Client: How does an antibody grip a surface that mixes charged lysines and aspartates with greasy helical side chains? The target is an HTH cro/C1-type domain-containing protein.

Its sequence is: MISYKKLWHVLLDKDLKKKDLIMLAGVSSYTISKLNRGDNVTTDVLQRICKGLDCDLSDIMELVPDEDESTARD

The starting Fv is: VH: EVQLVQSGAEVKKPGESLKISCKGSGYIFTDSAIGWVRQMPGKGLEWMGMINPRFGIVYYSEKFKVQVTISADKSISTAYLQWSSLKASDTAMYYCARTRVKGPQILFYWGQGTLVTVSS VL: DIVMTQTPLSLSVTPGQPASISCRSSQSLLDDDGDNNLHWYLQKPGQSPQLLIYEASNRFSGVPDRFSGSGSGTDFTLKISRVEAEDVGVYYCMQTIQQPFTFGQGTKVEIK

Backbone model:
Amino acid sequence: MISYKKLWHVLLDKDLKKKDLIMLAGVSSYTISKLNRGDNVTTDVLQRICKGLDCDLSDIMELVPDEDESTARD
Amino acid sequence: EVQLVQSGAEVKKPGESLKISCKGSGYIFTDSAIGWVRQMPGKGLEWMGMINPRFGIVYYSEKFKVQVTISADKSISTAYLQWSSLKASDTAMYYCARTRVKGPQILFYWGQGTLVTVSS
Amino acid sequence: DIVMTQTPLSLSVTPGQPASISCRSSQSLLDDDGDNNLHWYLQKPGQSPQLLIYEASNRFSGVPDRFSGSGSGTDFTLKISRVEAEDVGVYYCMQTIQQPFTFGQGTKVEIK
């Protein structure tokens, strides 16, 4: 499954809030809600986020173990 | 050093088209959004909409969505407000104002205004 | 749309005396980041609006410390501790928590 946890860390490192992505990356508040839930977003959205944050896809997303492995970590 | 310079006053007749401009200098144009604010004679301020020039994304107040077009040309650091067919009720002062794409959505710097007069 | 209501709509002040302007919103302006999305502007006669206070209480650069903002949620106040002749004009509150962004009706401040 895909995690956007790295995205939130990038925002923290740049002293940015989640809502700043609306103007910085041209995304809606609905798109931010999808990212919070780990829902799928378009590659166009991901491209705009990377362009707005001056980073690469690998900086904002990663593959993580499936749900049963993720639950075991807790 | 940050400046928003708007095009000069316009006197038009109903039915004519018009495009007014707002040229930004002293900052990286694509690092900010440009908003448009209307002030009718003797009235308060009304937010019309704004453009994020990096992506060309425009946000409109529903009141103005079909009445005006907001655009930008980032190659010359200029935002535009245009009408296809002016009405007498479009007589007003029009301000452009800059907000940054990071932080609060506030209008930090304002142009000098463009007075548009539409009379028959 | 969020309705912004200012009171009073007009204020006549003796120089050196305090002034207070209220702004009430029809919905909370406090966002999930804990910020109040309420800003104050002054439009002096014949001039463009200028920012005074952002996010309810933060004074913008170059704004005299006699201007202060307070409040949270739906009720906000702009105070001028000692009104000067240069403070005359129309004061507006503006919300930016949701589009369309909206202004209050304005409060005209005059010297009597």
């Amino acid at each position: 499954m895909i995690s956007y946890k790295k995205l939130w860390h990038v925002l923290l490192d740049k002293d940015l809030k989640k809502k700043d992505l609306i103007m910085l990356a041209g995304v809606s508040s609905y798109t931010i809600s999808k990212l919070n839930r780990g829902d799928n977003v378009t590659t166009d959205v991901l491209q705009r986020i990377c362009k707005g944050l001056d980073c690469d896809l690998s900086d904002i997303m990663e593959l993580v173990p499936d749900e049963d492995e993720s639950t075991a970590r807790d | 050093e940050v400046q928003l310079v708007q095009s000069g006053a316009e006197v038009k007749k109903p039915g004519e088209s018009l495009k007014i401009s707002c040229k930004g200098s002293g900052y990286i144009f694509t690092d900010s959004a440009i908003g448009w604010v209307r002030q009718m004679p003797g009235k308060g301020l009304e937010w019309m909409g704004m453009i994020n020039p990096r992506f060309g994304i425009v946000y409109y107040s529903e009141k103005f969505k079909v009445q005006v077009t907001i655009s930008a040309d980032k190659s010359i650091s200029t935002a535009y407000l245009q009408w296809s067919s002016l009405k007498a009720s479009d007589t007003a002062m029009y301000y452009c104002a800059r907000t940054r794409v990071k932080g609060p959505q506030i209008l930090f710097y304002w142009g000098q205004g463009t007075l548009v007069t539409v009379s028959s | 749309d969020i309705v912004m209501t200012q009171t009073p709509l007009s204020l006549s002040v003796t120089p050196g005396q305090p002034a207070s302007i209220s702004c009430r919103s029809s919905q909370s302006l406090l966002d999930d980041d804990g910020d109040n999305n309420l800003h104050w502007y002054l439009q002096k006669p014949g001039q463009s609006p200028q920012l005074l206070i952002y996010e309810a209480s933060n004074r913008f650069s170059g704004v005299p410390d006699r201007f202060s903002g307070s409040g949270s949620g739906t009720d906000f106040t702009l105070k001028i501790s000692r009104v000067e002749a240069e403070d005359v004009g129309v004061y507006y509150c503006m919300q930016t928590i949701q589009q369309p962004f909206t202004f209050g009706q304005g409060t005209k401040v005059e010297i009597k």

Consultant: It must cover nonpolar surface while compensating the polar groups it strips of water. All structures and outcomes here are computational predictions, untested by experiment. Numbering is sequential along each chain; binder residues carry VH or VL, and unprefixed residues are the target's.

Client: What happens in round one, with VH Ile57 to Gln and VL Asp31 to Glu?

Consultant: Predicted binding is reduced. Originally, VH Ile57 rests against Gly26 and VL Asp31 forms a salt bridge with Lys19. Added polarity or a longer acid may fit poorly, but the variant cannot be placed reliably. The start remains the current lead.

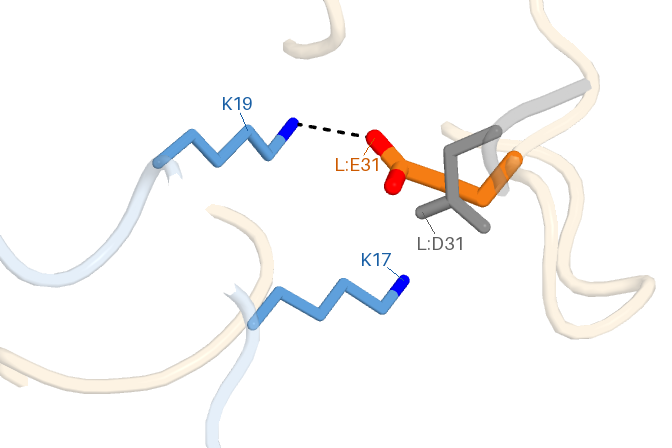
VL Asp31 (gray) to Glu (orange) near target Lys17 and Lys19 (blue), with the old binder overlaid on the new pose. These views use one predicted model apiece and draw its polar contacts as dashes; the discussion ignores those that don't recur across predictions.

Client: And VH Arg54 to Asn with VH Lys102 to Tyr?

Consultant: The modelled interaction gets weaker. VH Arg54 only grazes Leu24, Lys51 and Gly52, while VH Lys102 lies against Leu16. Both mutations remove positive charge, but the new pose is too uncertain to establish a cause.

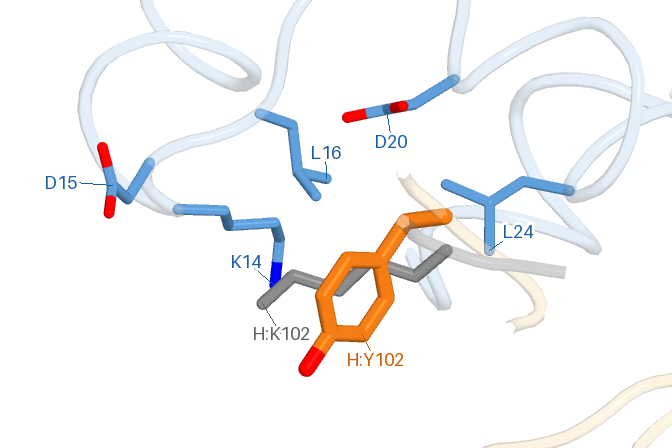
VH Lys102 to Tyr, with target Asp15, Leu16 and Asp20.

Client: What about VH Arg54 to Lys and VH Pro104 to Ala?

Consultant: The modelled interface improves, and both mutations enter the current lead. VH Lys54 stays peripheral. Where proline made no steady contact, VH Ala104 touches Asp20 and Met23 and hydrogen-bonds to Asp20 through its backbone. Proline lacks an amide hydrogen, so supplying one plausibly helps, though neither mutation is isolated. VH Lys102 also gains a salt bridge to Asp15, while VH Gln105 leaves Met23.

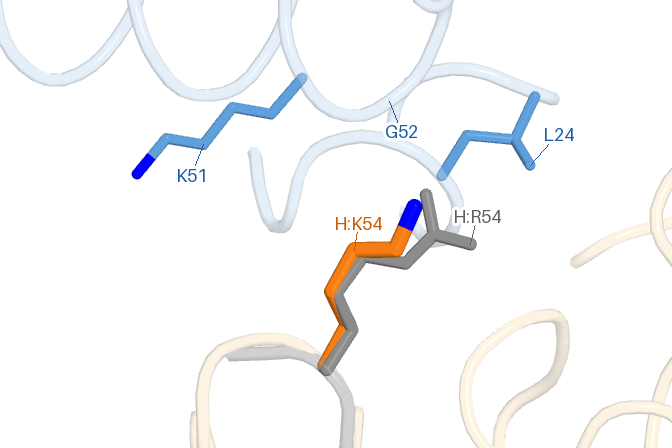
VH Arg54 to Lys, with target Leu24, Lys51 and Gly52.

Client: How do VH Phe55 to Asp and VL Asp31 to Tyr fare?

Consultant: Predicted affinity decreases sharply. In the current lead, VH Phe55 covers Ala25, Arg48 and Lys51. No dependable pose emerges, but losing both that nonpolar cover and an acid facing Lys19 could explain the drop.

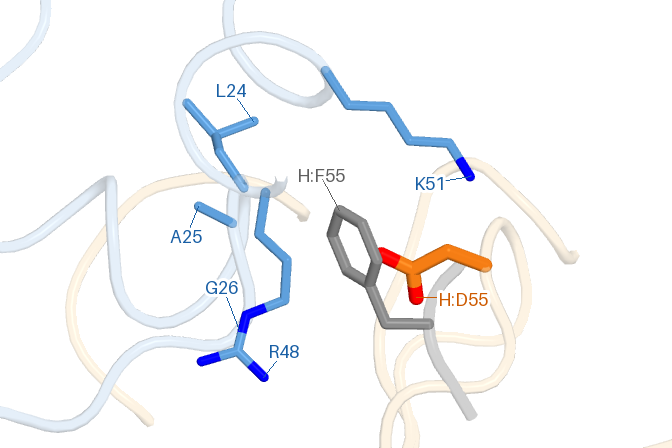
VH Phe55 to Asp, with target Ala25, Arg48 and Lys51.

Client: What of VH Asn52 to Ile, VH Lys54 to Val and VL Asp31 to Tyr?

Consultant: The modelled interface deteriorates greatly. VH Asn52 hydrogen-bonds to the Met23 backbone, which isoleucine's side chain cannot do, and tyrosine cannot form the Lys19 salt bridge. Either loss may matter; the new arrangement is unresolved.

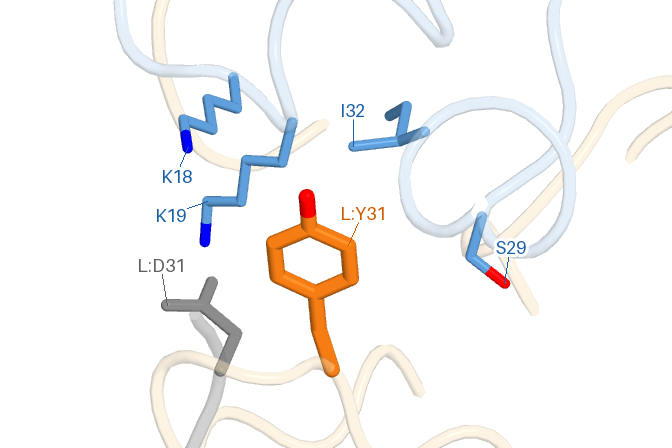
VL Asp31 to Tyr, with target Lys18, Lys19, Ser29 and Ile32.

Client: And VH Phe55 to Tyr with VL Asp31 to Met?

Consultant: Predicted binding is reduced. Tyrosine keeps the ring that lay against Ala25 but adds a hydroxyl, while methionine offers Lys19 no countercharge. Without a trustworthy pose, their effects cannot be traced.

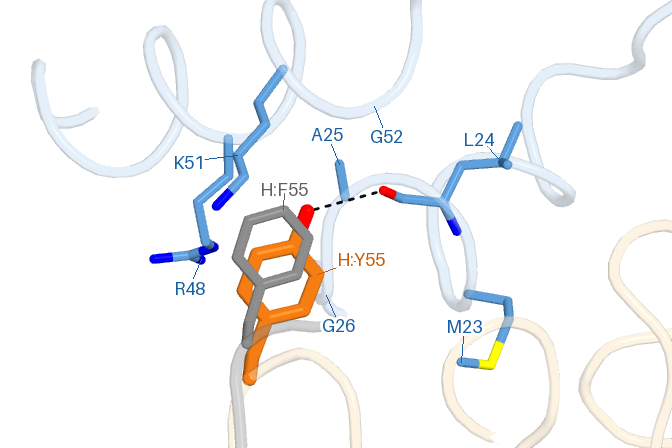
VH Phe55 to Tyr, with target Ala25, Gly26, Arg48 and Lys51.

Client: What follows from VL Asp31 to Trp and VL Asp33 to Glu?

Consultant: The modelled interaction gets much weaker. VL Asp33 hydrogen-bonds to the backbone of Lys18 and Lys19 and pairs with the Lys19 charge. Glutamate remains acidic, whereas tryptophan replaces a neighbouring acid with bulk. That may disrupt the loop's fit, although the variant's contacts are unknown.

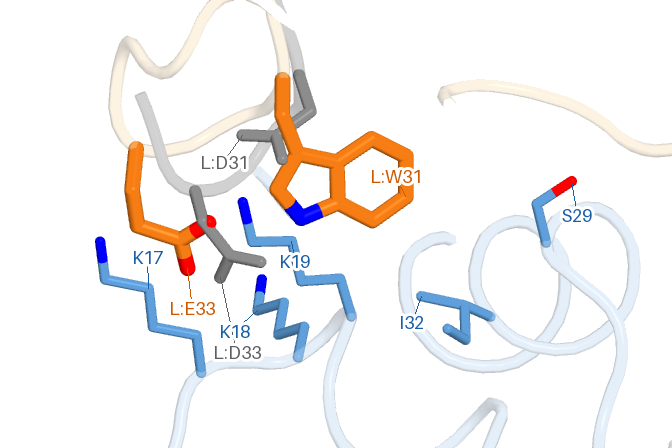
VL Asp33 to Glu and VL Asp31 to Trp, with target Lys17, Lys18 and Lys19.

Client: Round eight combines VH Phe55 to Leu, VL Asp32 to Ser and VL Asp33 to Glu. The result?

Consultant: Predicted affinity decreases. VL Asp32 hydrogen-bonds to Asn36, and the shorter, neutral serine might not. With three mutations and no settled placement, that is only a possibility.

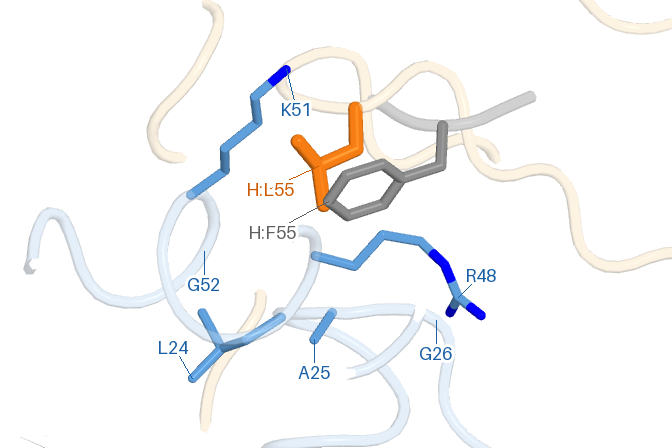
VH Phe55 to Leu, with target Ala25, Arg48 and Lys51.

Client: What about VH Met50 to Thr, VH Phe55 to Tyr and VL Asp31 to Ser?

Consultant: Predicted binding is greatly reduced. VH Met50 lies against Met23, which threonine may not reach, and Lys19 again loses an acidic partner. The geometry is too uncertain to confirm either explanation.

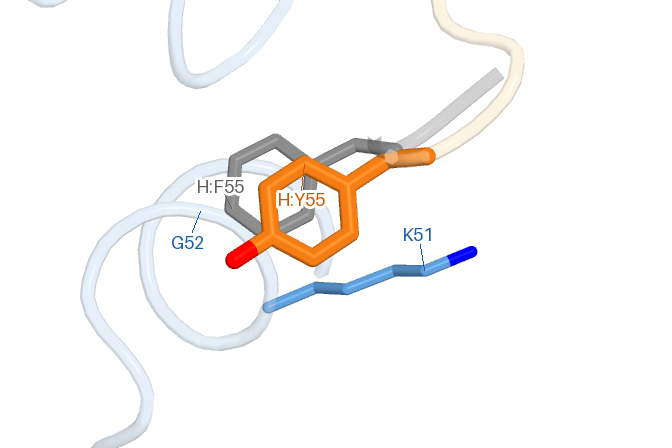
VH Phe55 to Tyr near target Lys51 and Gly52, with the old binder overlaid on the new pose.

Client: And VH Met50 to Leu, VH Asn52 to Phe and VH Lys54 to Trp?

Consultant: Predicted binding is essentially unchanged, so the current lead stays. VH Phe52 trades the backbone hydrogen bond for contact with Ile22, Met23 and Gly26, and VH Tyr59 gains a bond to the Gly26 backbone. However, VH Leu50 and VH Trp54 make no lasting contact, and the Asp15 salt bridge disappears. Gains and losses appear to cancel.

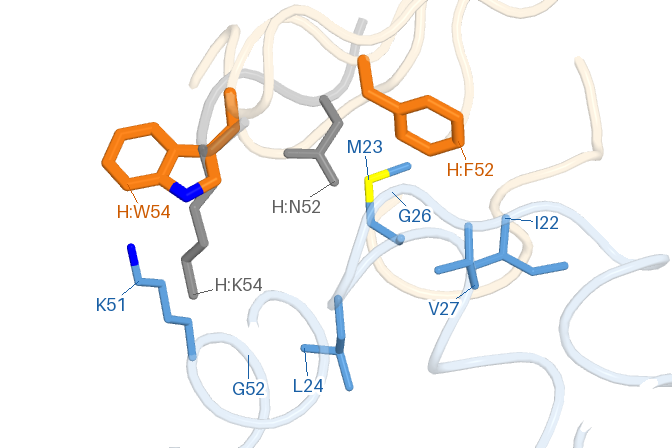
VH Asn52 to Phe and VH Lys54 to Trp, with target Ile22, Met23, Gly26 and Lys51.

Client: How about VH Lys54 to Ser with VL Asp33 to Tyr?

Consultant: The modelled interface deteriorates. VH Lys54 only brushes the target, whereas VL Asp33 engages both backbone and charge at Lys19. Losing the acid seems the likelier cause, though no reliable structure shows it.

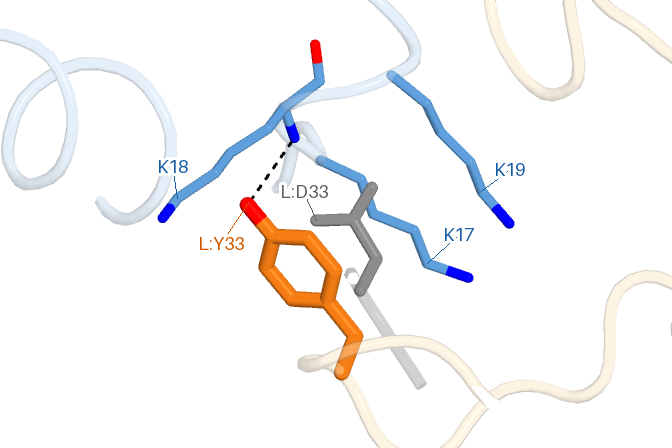
VL Asp33 to Tyr, with target Lys17, Lys18 and Lys19.

Client: What do VH Asp31 to Gly and VL Asp33 to Glu do?

Consultant: Predicted affinity increases, and both are carried forward. VH Gly31 skims Leu24, where aspartate had no steady contact. VL Glu33 keeps the backbone hydrogen bonds but loses its Lys19 salt bridge, as does VL Glu55. Those contacts hardly explain the gain. Elsewhere, VH Lys54 and VH Tyr59 gain bonds to the backbones of Lys51 and Val27 respectively, suggesting that VH seats better.

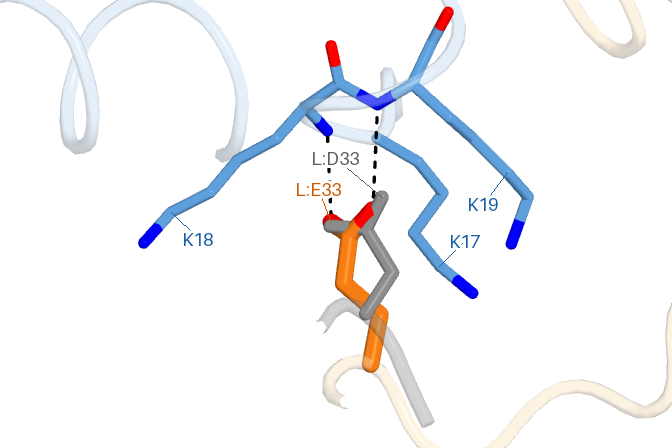
VL Asp33 to Glu, with target Lys17, Lys18 and Lys19.

Client: And VH Lys54 to Asn, VH Ile57 to Leu and VL Glu33 to Asp?

Consultant: The modelled interaction becomes far weaker. VL Asp33 regains its salt bridge, but VH Asn54 loses the Lys51 backbone bond, VH Leu57 keeps Gly26 without Arg48, and VH Tyr59 loses its bonds to the Ile22 and Val27 backbone. The restored charge pair apparently cannot offset this.

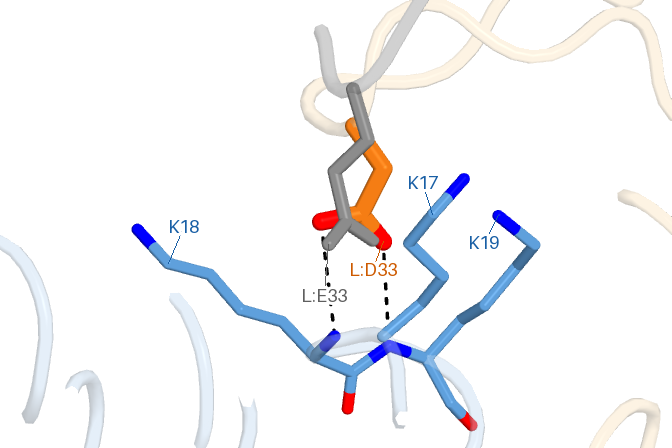
VL Glu33 to Asp, with target Lys17, Lys18 and Lys19.

Client: What of VH Tyr59 to His, VL Asp31 to Phe and VL Asp35 to Ser?

Consultant: There is a large decrease in predicted affinity. In the current lead, VH Tyr59 spans Ile22, Met23 and Gly26, both acids pair with Lys19, and VL Asp35 also pairs with Lys17. Shorter reach and lost charge are plausible causes, but the variant has no clear docking position.

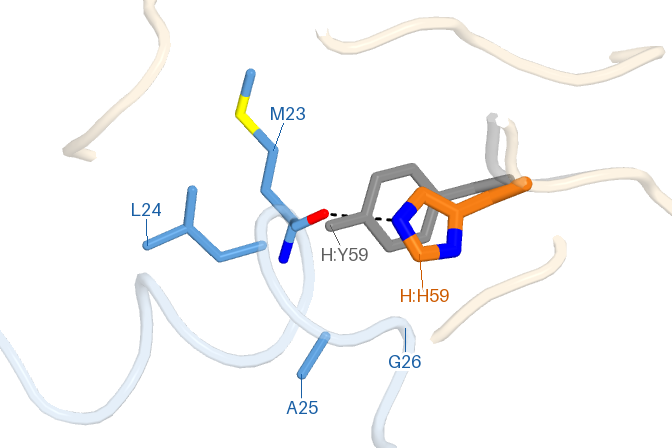
VH Tyr59 to His near target Met23 and Gly26, with the old binder overlaid on the new pose.

Client: How does VH Asn52 to Ile fare with VL Asp35 to Leu?

Consultant: The modelled interface deteriorates severely. Polar partners for the Met23 backbone, Lys17 and Lys19 become similarly sized hydrocarbons. The new contacts cannot be assigned, but filling the space is probably not enough.

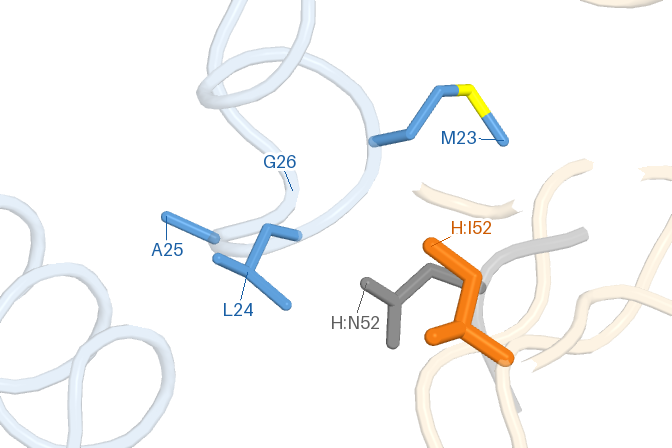
VH Asn52 to Ile, with target Met23, Leu24, Ala25 and Gly26.

Client: And VH Ser32 to Gly, VH Ala33 to Leu and VH Phe55 to Leu?

Consultant: Predicted binding is improved, and all three join the current lead. VH Gly32, like the serine, has no steady contact. VH Leu33 offers Met23 a larger nonpolar partner, and VH Leu55 retains Ala25 and Lys51 but leaves Arg48. VH Lys54 gains a salt bridge to target Asp54, and VH Asn52 and VH Tyr59 gain backbone bonds at Leu24 and Met23 respectively, while VH Met50 and VH Ile57 lose contacts. Repacking may favor these polar bonds, but no single mutation can take credit.

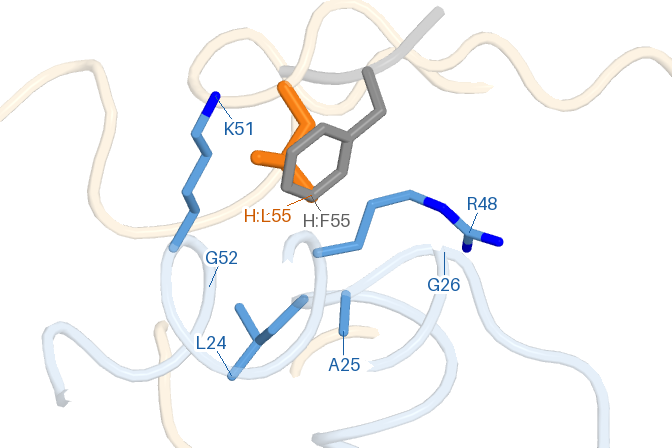
VH Phe55 to Leu, with target Leu24, Ala25, Arg48 and Lys51.

Client: Which design is best overall?

Consultant: That one, combining rounds three, twelve and sixteen. Its interface is confidently modelled, and predicted binding is greatly improved over the start.

Its sequence is: VH: EVQLVQSGAEVKKPGESLKISCKGSGYIFTGGLIGWVRQMPGKGLEWMGMINPKLGIVYYSEKFKVQVTISADKSISTAYLQWSSLKASDTAMYYCARTRVKGAQILFYWGQGTLVTVSS VL: DIVMTQTPLSLSVTPGQPASISCRSSQSLLDDEGDNNLHWYLQKPGQSPQLLIYEASNRFSGVPDRFSGSGSGTDFTLKISRVEAEDVGVYYCMQTIQQPFTFGQGTKVEIK

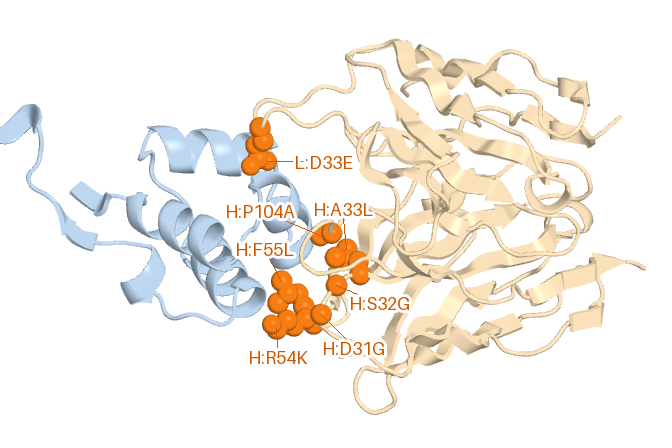
The final complex, with the target pale blue, the binder pale orange and side chains differing from the start as orange spheres.

Client: So what does this target want from a binder?

Consultant: The predictions favor acids around Lys17 to Lys19: VL Asp31, VL Asp35 and VL Glu55 for salt bridges, and VL Glu33 for the backbone. Around Met23 to Ala25 they favor nonpolar cover from VH Leu33, VH Leu55 and VH Val101, with VH Asn52 and VH Tyr59 hydrogen-bonding to the target backbone. Small VH Gly103 and VH Ala104 offer their own backbone to Asp20, while VH Lys54 and VH Lys102 meet target Asp54 and Asp15.

They disfavor stripping acids from the VL loop or placing isoleucine at VH position 52, although phenylalanine there is tolerated in one combination. Every variant replacing VL Asp31 fares worse, even with glutamate. All mutations come in groups, however, and VL Glu33 and VH Leu55 each appear in both better and worse variants, so judge each side chain together with its accompanying changes.